# Tuning a nanobody against the FAD assembly factor SdhE

The surface that this nanobody covers on SdhE, an FAD assembly factor from Pseudomonadota, is built from helices and neighbouring loops. It presents exposed tryptophans among arginines and smaller polar residues.

Target sequence: MSQVEHVLWPRNVVRWRSRRGILELDLILMPFFDAYYHHLTPDQRHLHQWLLSQADADLQKWIFRKDRDPDLDPLHLSWIDFVSESVPSPII

Starting nanobody, the binder: QVQLQESGGGLVQAGGSLRLSCTTSGLISGIQDISWFRQAPGEEREFVGAILWDGSRTDYADSVKGRFTISRDNAKNTFYLQMNSLKTEDTAVYYCAAFKAVPPRSREALDYWGQGTQVTVSS

Structure prediction before any mutation:
């Protein structure tokens, strides 16, 4: 394991990085942060840090086009589903 | 893989100004944003502000909003924290951090931190 995997980001970093400047993503990630982040366990916060470190194109693909890479870690796949399902999908 | 070096710290009187620099080097491809943090003795590290790698958007903690400005040197991989109207409560070690996009299956580090630069604001 990398030594950097032990450090959770400060809450304000997570909030800052939840805003992507893409309407579809902001309508999922920002409400998710506001509603759920304070309830997350440390393990879930590490999963969320992984998610926020992904490129916007990958996030859009996984969340809205439902095109998930088959080789993704099952925990990461479950986390993508949890986040996208915890907030009402935007009507586009 | 990413190295960050802060500079520009020092002693300044209250009401004064300082400009900190954060120079990024190494494998800088994929950096999404640069953030500034500070830590006073016995305190937790506090978010100061952040800037997207392309410079297009910034955000600031309420305690520094209107007094501090983050910018990027267009010609270099250097970011600045301009600190104006400094107060004694701004005394801290200031750190810059880089947050990187990583491939989905990568074990790369997600964030990189500098070693910090001391800012001391005297009354």
């Amino acid at each position: 394991m990398s030594q950097v995997e032990h450090v959770l980001w400060p809450r304000n970093v997570v909030r800052w990085r939840s805003r992507r400047g893409i309407l579809e993503l902001d309508l999922i990630l920002m409400p998710f942060f506001d509603a759920y982040y304070h309830h997350l366990t440390p393990d879930q916060r590490h999963l969320h840090q992984w998610l926020l470190s992904q490129a916007d194109a990958d996030l859009q693909k996984w969340i809205f086009r439902k095109d998930r890479d088959p080789d993704l870690d099952p925990l990461h796949l479950s986390w993508i589903d949890f986040v996208s399902e915890s907030v009402p999908s935007p009507i586009i | 893989q990413v190295q960050l070096q802060e500079s520009g710290g020092g002693l300044v009187q209250a009401g004064g100004s300082l400009r900190l620099s954060c120079t990024t080097s190494g494998l800088i491809s994929g950096i999404q944003d640069i953030s500034w943090f500070r830590q006073a003795p016995g305190e937790e590290r506090e978010f100061v502000g952040a800037i997207l790698w392309d410079g297009s958007r910034t955000d600031y903690a309420d305690s520094v909003k209107g007094r501090f400005t983050i910018s990027r040197d267009n010609a270099k991989n250097t970011f600045y924290l301009q600190m104006n109207s400094l107060k004694t409560e701004d005394t801290a070690v200031y750190y810059c951090a880089a947050f990187k996009a990583v491939p989905p299956r990568s074990r790369e580090a997600l964030d990189y931190w500098g070693q910090g630069t001391q800012v001391t604001v005297s009354s």

Residues are numbered sequentially along each chain, not by an antibody scheme. All structures and outcomes here come from computation, and none from experiment. Each round alters the current lead, the best design so far, and is judged against it.

## Round 1: D59A

Following D59A, predicted binding to the target is reduced. The binder's Asp59, in CDR2, lies against target Trp16 and forms a salt bridge with target Arg15. Alanine keeps the tryptophan contact but cannot pair with a charge, and the binder's Asp111 also loses its hydrogen bond to target Trp9. Either loss could contribute. The starting design remains the current lead.

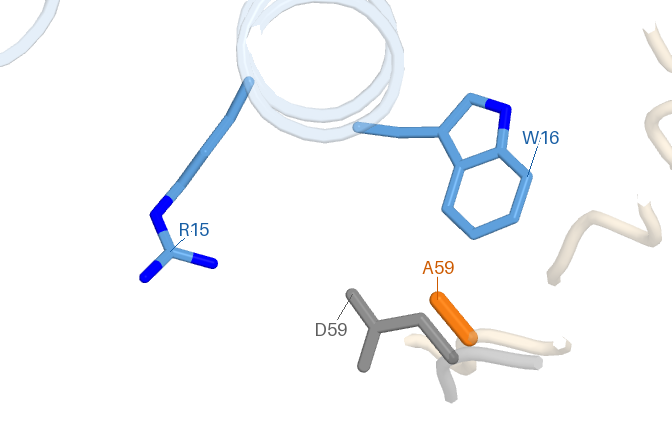
D59A beside target Arg15 and Trp16, with the old side chain in gray, the new one in orange and target residues in blue. Only one of the repeated predictions is pictured each time, with dashes for its possible hydrogen bonds; the text follows the consensus of the predictions, so the two can differ.

## Round 2: Q32L

There is reason to expect that Q32L makes binding stronger. The binder's Gln32, in CDR1, only grazes target Arg20 and Gln54, and leucine finds no consistent partner. The new contacts appear in CDR3, where Glu108 hydrogen-bonds to target His46 and rests against both it and Trp50. The benefit may therefore be indirect. Q32L is carried forward.

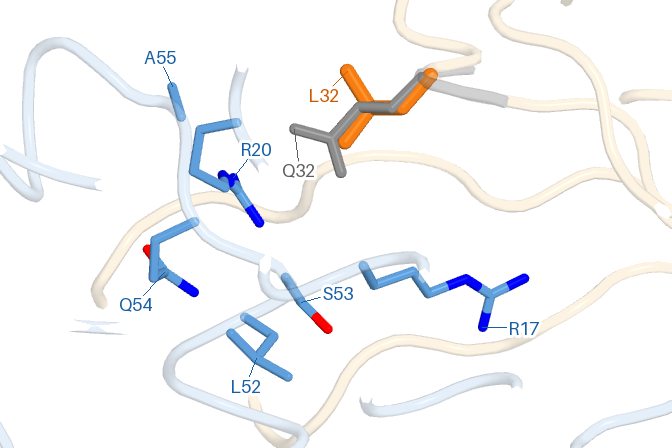
Q32L near target Arg20, Ser53 and Gln54.

## Round 3: F99L

In the event of F99L, predicted affinity will probably stay put. The binder's Phe99, in CDR3, sits against target Trp9, Arg17 and Ser53, and leucine reaches the same residues, although the binder's Glu108 slips away from target Trp50. The site appears to accept hydrophobic bulk without needing an aromatic ring. The current lead keeps Phe99.

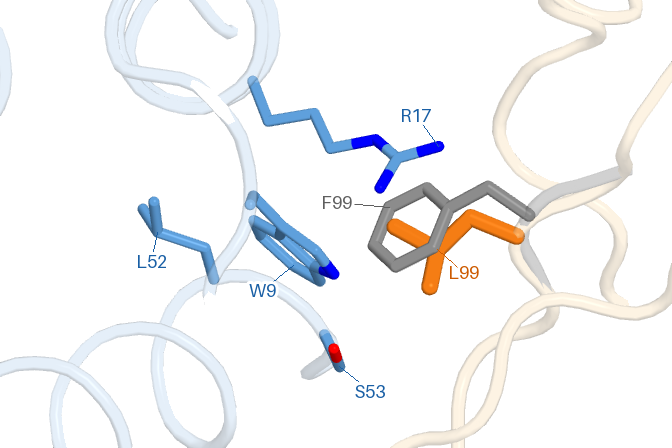
F99L among target Trp9, Arg17 and Ser53.

## Round 4: D33W

If the binder takes on D33W, its engagement with the target is predicted to be severely impaired. Its Asp33, in CDR1, nestles against target Trp16, hydrogen-bonds to it and forms a salt bridge with target Arg17. Tryptophan is far larger and lacks the carboxylate that suits these donors. The variant cannot be placed reliably on the target, and Asp33 stays.

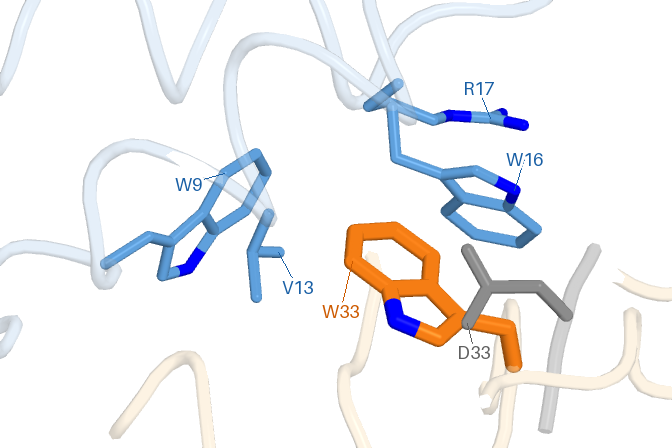
D33W near target Val13, Trp16 and Arg17.

## Round 5: D59N

The modelled interface after D59N is plausibly much less stable. In the current lead, the binder's Asp59 touches target Trp16 without the earlier salt bridge, and asparagine preserves that touch. Farther away, the binder's Glu108 loses its hold on target His46 and Trp50. Alanine and asparagine both remove a negative charge, which may matter here, but the local contacts do not explain so large a drop. Asp59 is retained.

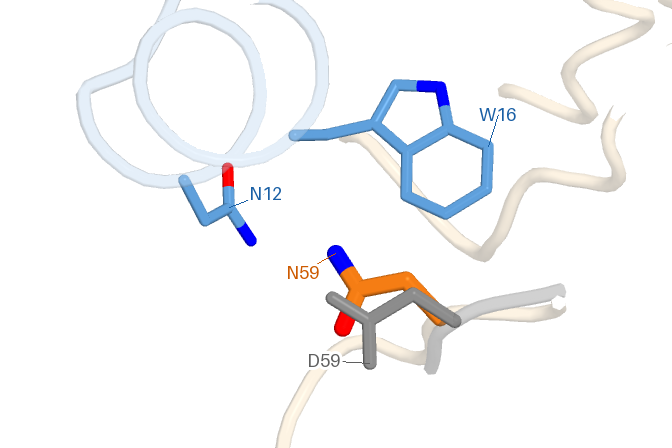
D59N beside target Asn12 and Trp16.

## Round 6: S35T + R57V + D59E + F99S

If S35T + R57V + D59E + F99S goes ahead, the current lead is expected to remain by far the better binder. No dependable arrangement of the complex emerges. In CDR2, valine cannot reproduce the hydrogen bond from Arg57 to the backbone of target Arg19, and glutamate lengthens the side chain beside target Trp16. Ser99 strips hydrophobic bulk from beside target Trp9, while Thr35 adds a methyl group near target Arg17. The blame cannot be apportioned, and all are discarded.

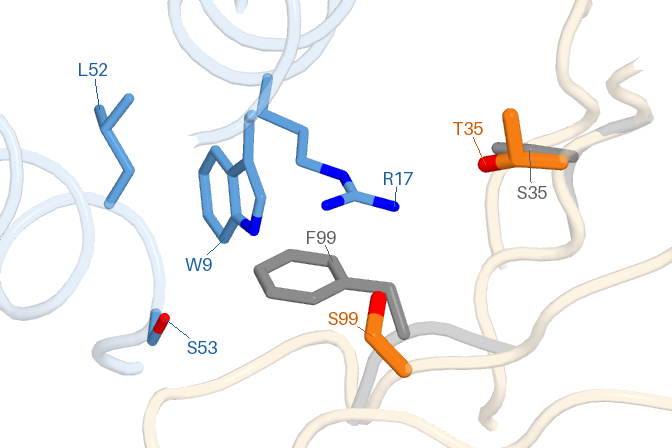
S35T and F99S near target Trp9, Arg17 and Ser53, with the variant overlaid on the earlier design's pose.

## Round 7: D33V + T58V + D59F + A101Q

Following D33V + T58V + D59F + A101Q, predicted binding is sharply reduced, and the binder's position becomes uncertain. Both of its aspartates beside target Trp16 turn hydrophobic, including the one paired with target Arg17. Its Thr58 and Ala101 had only brushed target Trp16 and Ser53, respectively. Earlier rounds make the aspartates the likelier cause, though this variant isolates nothing. The current lead is unchanged.

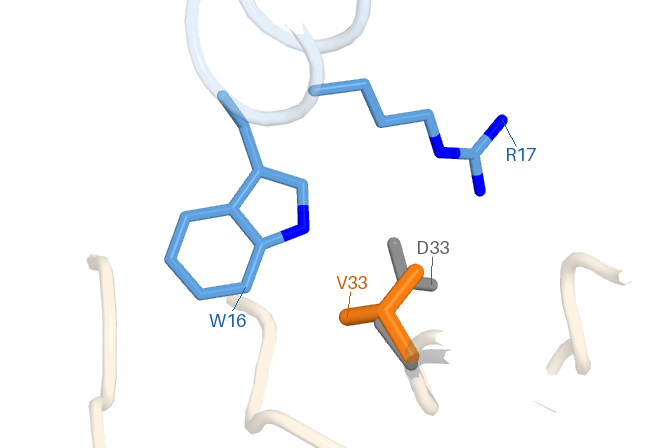
D33V beside target Trp16 and Arg17, with the variant overlaid on the earlier design's pose.

## Round 8: L52A + F99L + E108M + L110V

There is reason to expect that L52A + F99L + E108M + L110V makes binding stronger. In CDR2, Ala52 largely gives up leucine's contact with target Trp16. In CDR3, Leu99 keeps the partners of phenylalanine, Met108 trades target His46 and Trp50 for Glu5, and Val110 moves from target Val4 and Glu5 to Gln3.

Elsewhere, the binder's Leu32 now meets target Ser53. Its Arg57 draws away from the like-charged side chain of target Arg19, settling against Arg20 and hydrogen-bonding to that residue's backbone. Smaller side chains may let the loops seat differently, but no single substitution can take the credit, and F99L alone made little difference. The whole set enters the current lead.

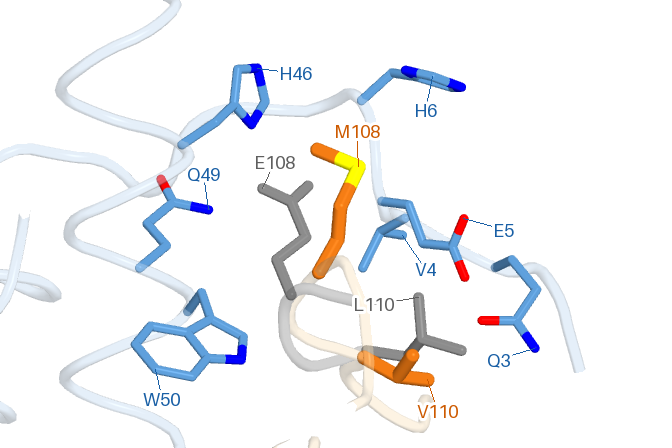
E108M and L110V with target Gln3, Val4, Glu5, His46 and Trp50.

## Round 9: V110A

In the event of V110A, predicted affinity will probably increase. The binder's Val110 leans on target Gln3, whereas alanine only skims target Val4 and Ser53. Added contact at this position therefore does not explain the gain. One possibility is that a small side chain lets CDR3 fit more easily beside the target's N-terminal segment. V110A is carried forward.

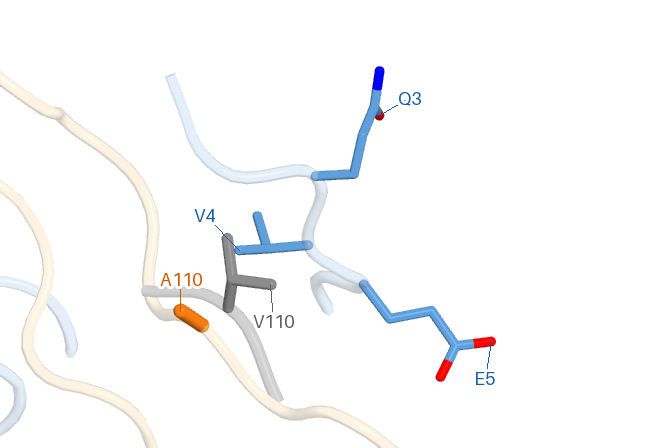
V110A near target Gln3, Val4 and Glu5.

## Round 10: A52G + L99A + A109V + D111R

If the binder takes on A52G + L99A + A109V + D111R, its predicted engagement will likely be greatly impaired. No trustworthy model of the complex results. The binder's Asp111, in CDR3, hydrogen-bonds to target Trp9 and pairs with target Arg17, so arginine here would bring like charges together. Ala99 removes bulk from the same patch, while positions 52 and 109 had made only slight contact. Repulsion and lost packing are both plausible causes, and the set is dropped.

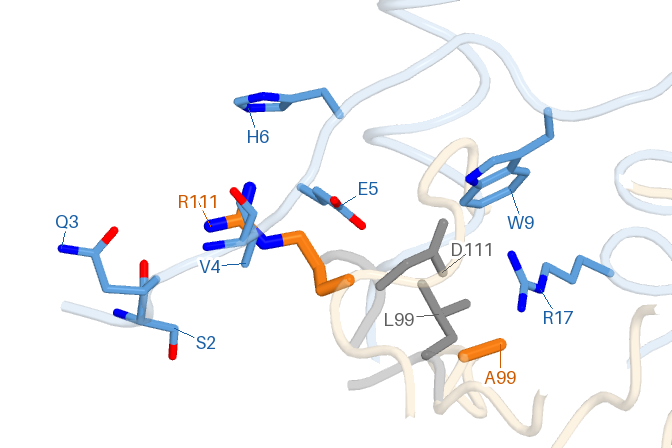
L99A and D111R near target Trp9 and Arg17, with the variant overlaid on the earlier design's pose.

## Round 11: R105H

The modelled interface after R105H is plausibly as stable as before. The binder's Arg105, in CDR3, rests against target Asp71. Histidine keeps that contact, adds others with target Asp69 and Leu72, and hydrogen-bonds to Asp69. These additions bring no clear gain, perhaps because they only offset the loss of a full positive charge beside an acidic loop. Arg105 stays.

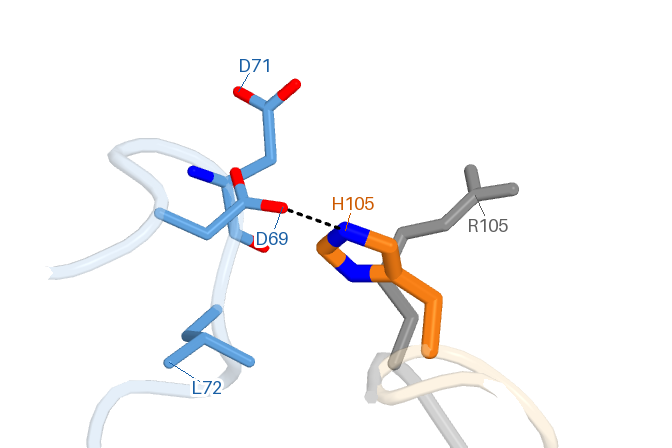
R105H beside target Asp69, Asp71 and Leu72.

## Round 12: A109L

If A109L goes ahead, the variant is expected to roughly match the current lead as a binder. Ala109, in CDR3, lies at the fringe of target Val4 and Glu5, and leucine makes an equally faint contact with target His6. The larger side chain apparently finds neither a pocket nor an obstacle. Ala109 is kept.

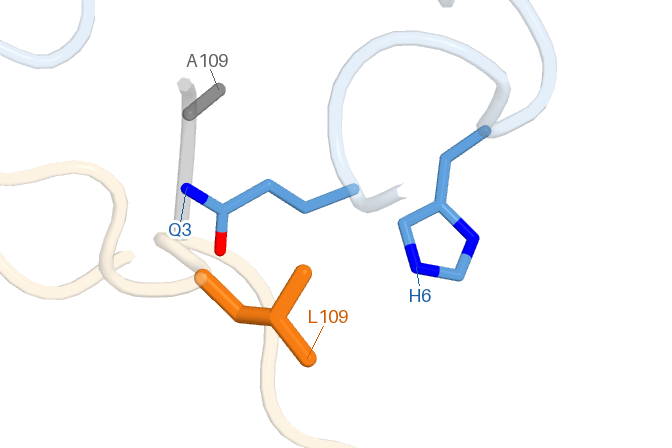
A109L near target Gln3 and His6, with the old binder overlaid on the new pose.

## Round 13: R57K

Following R57K, predicted binding is reduced. The binder's Arg57 lies along target Trp16, Arg19, Arg20 and Gly21, hydrogen-bonding to the backbones of Arg19 and Arg20. Lysine loses both the packing and the hydrogen bond with Arg20, and a new salt bridge from framework Arg45 to target Glu5 does not compensate. Since the charge is conserved, the result suggests that arginine's broad guanidinium group spans this backbone better than an amino group can. Arg57 remains.

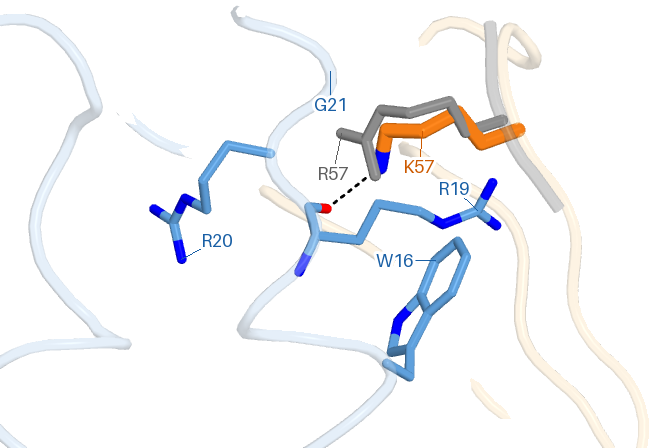
R57K against target Trp16, Arg19, Arg20 and Gly21.

## Round 14: D111Q

There is reason to expect that D111Q makes binding neither stronger nor weaker. The binder's Asp111 has a hydrogen bond to target Trp9 and a salt bridge to Arg17, while glutamine has only a hydrogen bond to Arg17. A neutral polar partner for this arginine thus seems sufficient. With no clear gain, the current lead keeps Asp111.

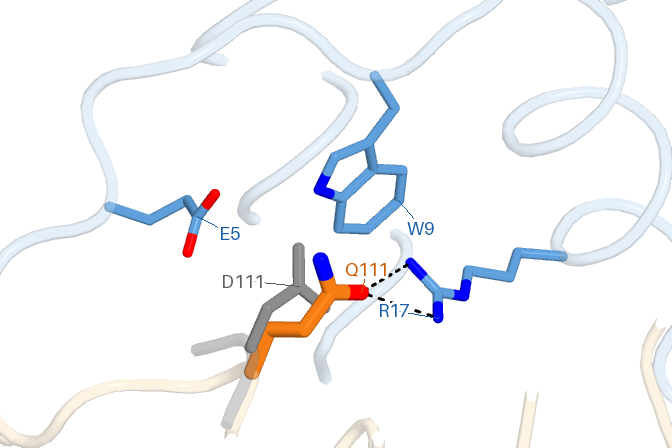
D111Q beside target Trp9 and Arg17.

## Round 15: D33L

In the event of D33L, predicted affinity will probably fall steeply, and the variant finds no convincing position on the target. Leucine is much nearer aspartate in size than tryptophan is, but it can neither hydrogen-bond to target Trp16 nor pair with Arg17. Excess bulk alone is therefore an unlikely explanation at binder position 33. What tryptophan, valine and leucine share is the missing carboxylate. Asp33 is retained.

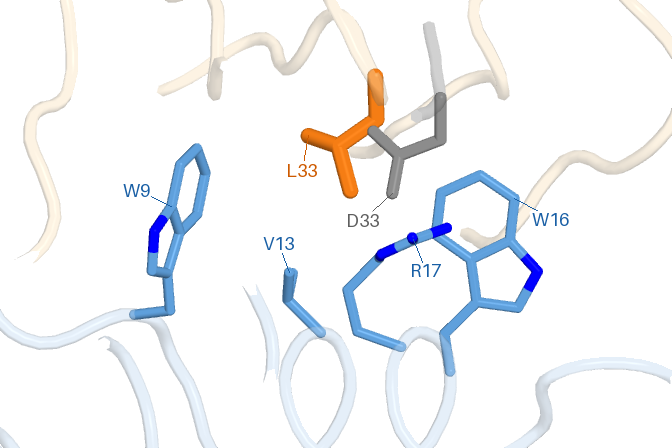
D33L near target Val13, Trp16 and Arg17.

## Round 16: V102I + M108L + D111S + Y112R

If the binder takes on V102I + M108L + D111S + Y112R, its engagement is predicted to be heavily impaired, leaving no reliable model of the complex. All lie in CDR3. Ser111 gives up the salt bridge to target Arg17, and Arg112 replaces a tyrosine resting on target Gln3. Val102 bonds to target Ser53 through its backbone, as isoleucine could in principle, and Met108 has no lasting contact in the current lead. Because D111Q was tolerated, the lost negative charge alone probably does not explain the drop. None is adopted.

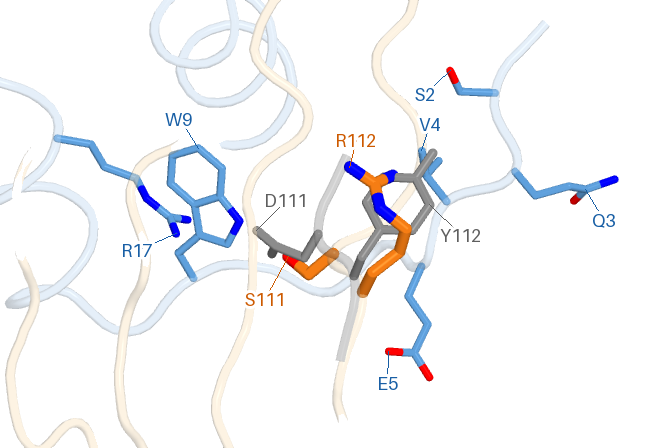
D111S and Y112R near target Gln3, Trp9 and Arg17, with the variant overlaid on the earlier design's pose.

## Round 17: A50S

The modelled interface after A50S is plausibly less stable. The binder's Ala50, in CDR2, sits against target Trp16, and serine keeps this contact while adding a hydrogen bond to it. The contacts alone do not explain the decline, although burying a hydroxyl may cost more in lost hydration than the bond repays. Ala50 stays.

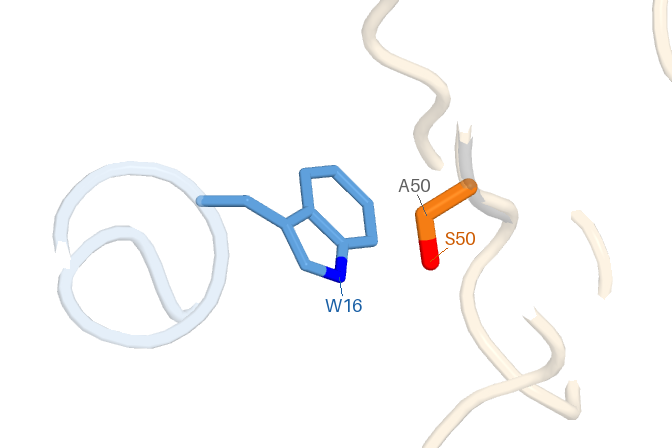
A50S against target Trp16.

## What this target wants from a binder

The best design overall comes from round 9 and differs from the start by Q32L + L52A + F99L + E108M + L110A. It is predicted to bind far better than the starting nanobody, and its interface is modelled with confidence.

Final sequence: QVQLQESGGGLVQAGGSLRLSCTTSGLISGILDISWFRQAPGEEREFVGAIAWDGSRTDYADSVKGRFTISRDNAKNTFYLQMNSLKTEDTAVYYCAALKAVPPRSRMAADYWGQGTQVTVSS

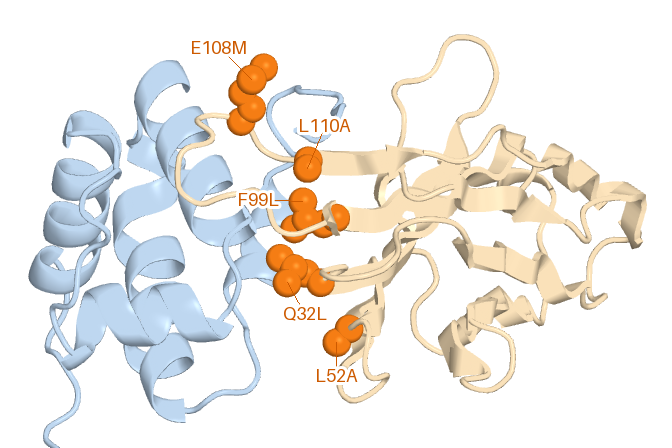
The whole final complex, with the target in pale blue, the binder in pale orange and side chains that differ from the start as orange spheres.

The predictions favor a binder organized around target Trp16 and Arg17. On the binder, this means Asp33 to engage both, a small nonpolar Ala50 and an acidic Asp59 beside the tryptophan, and Arg57 to reach the backbone of target Arg19 and Arg20. Binder position 99 suits a sizeable hydrophobic side chain, leucine or phenylalanine, against target Trp9 and Arg17, while position 111 accepts aspartate or glutamine.

Other contacts persist from start to finish, though none is tested alone. Framework Phe37 and Phe47 cover target Val13 and Asn12, and the backbones of binder Val102 and Pro104 hydrogen-bond to target Ser53 and Trp50. Toward the edges, the predictions favor leucine at binder position 32 and alanine at 110, with some latitude at 105 and 109.

They disfavor hydrophobic replacements for Asp33, alanine or asparagine at 59, lysine at 57 and serine at 50. Combinations that shrink position 99 to alanine or serine, or put arginine at 111, also fare poorly, though their individual effects are unresolved. Extra contact is no guarantee of progress: the predicted gains here come with modest side chains around a preserved polar core.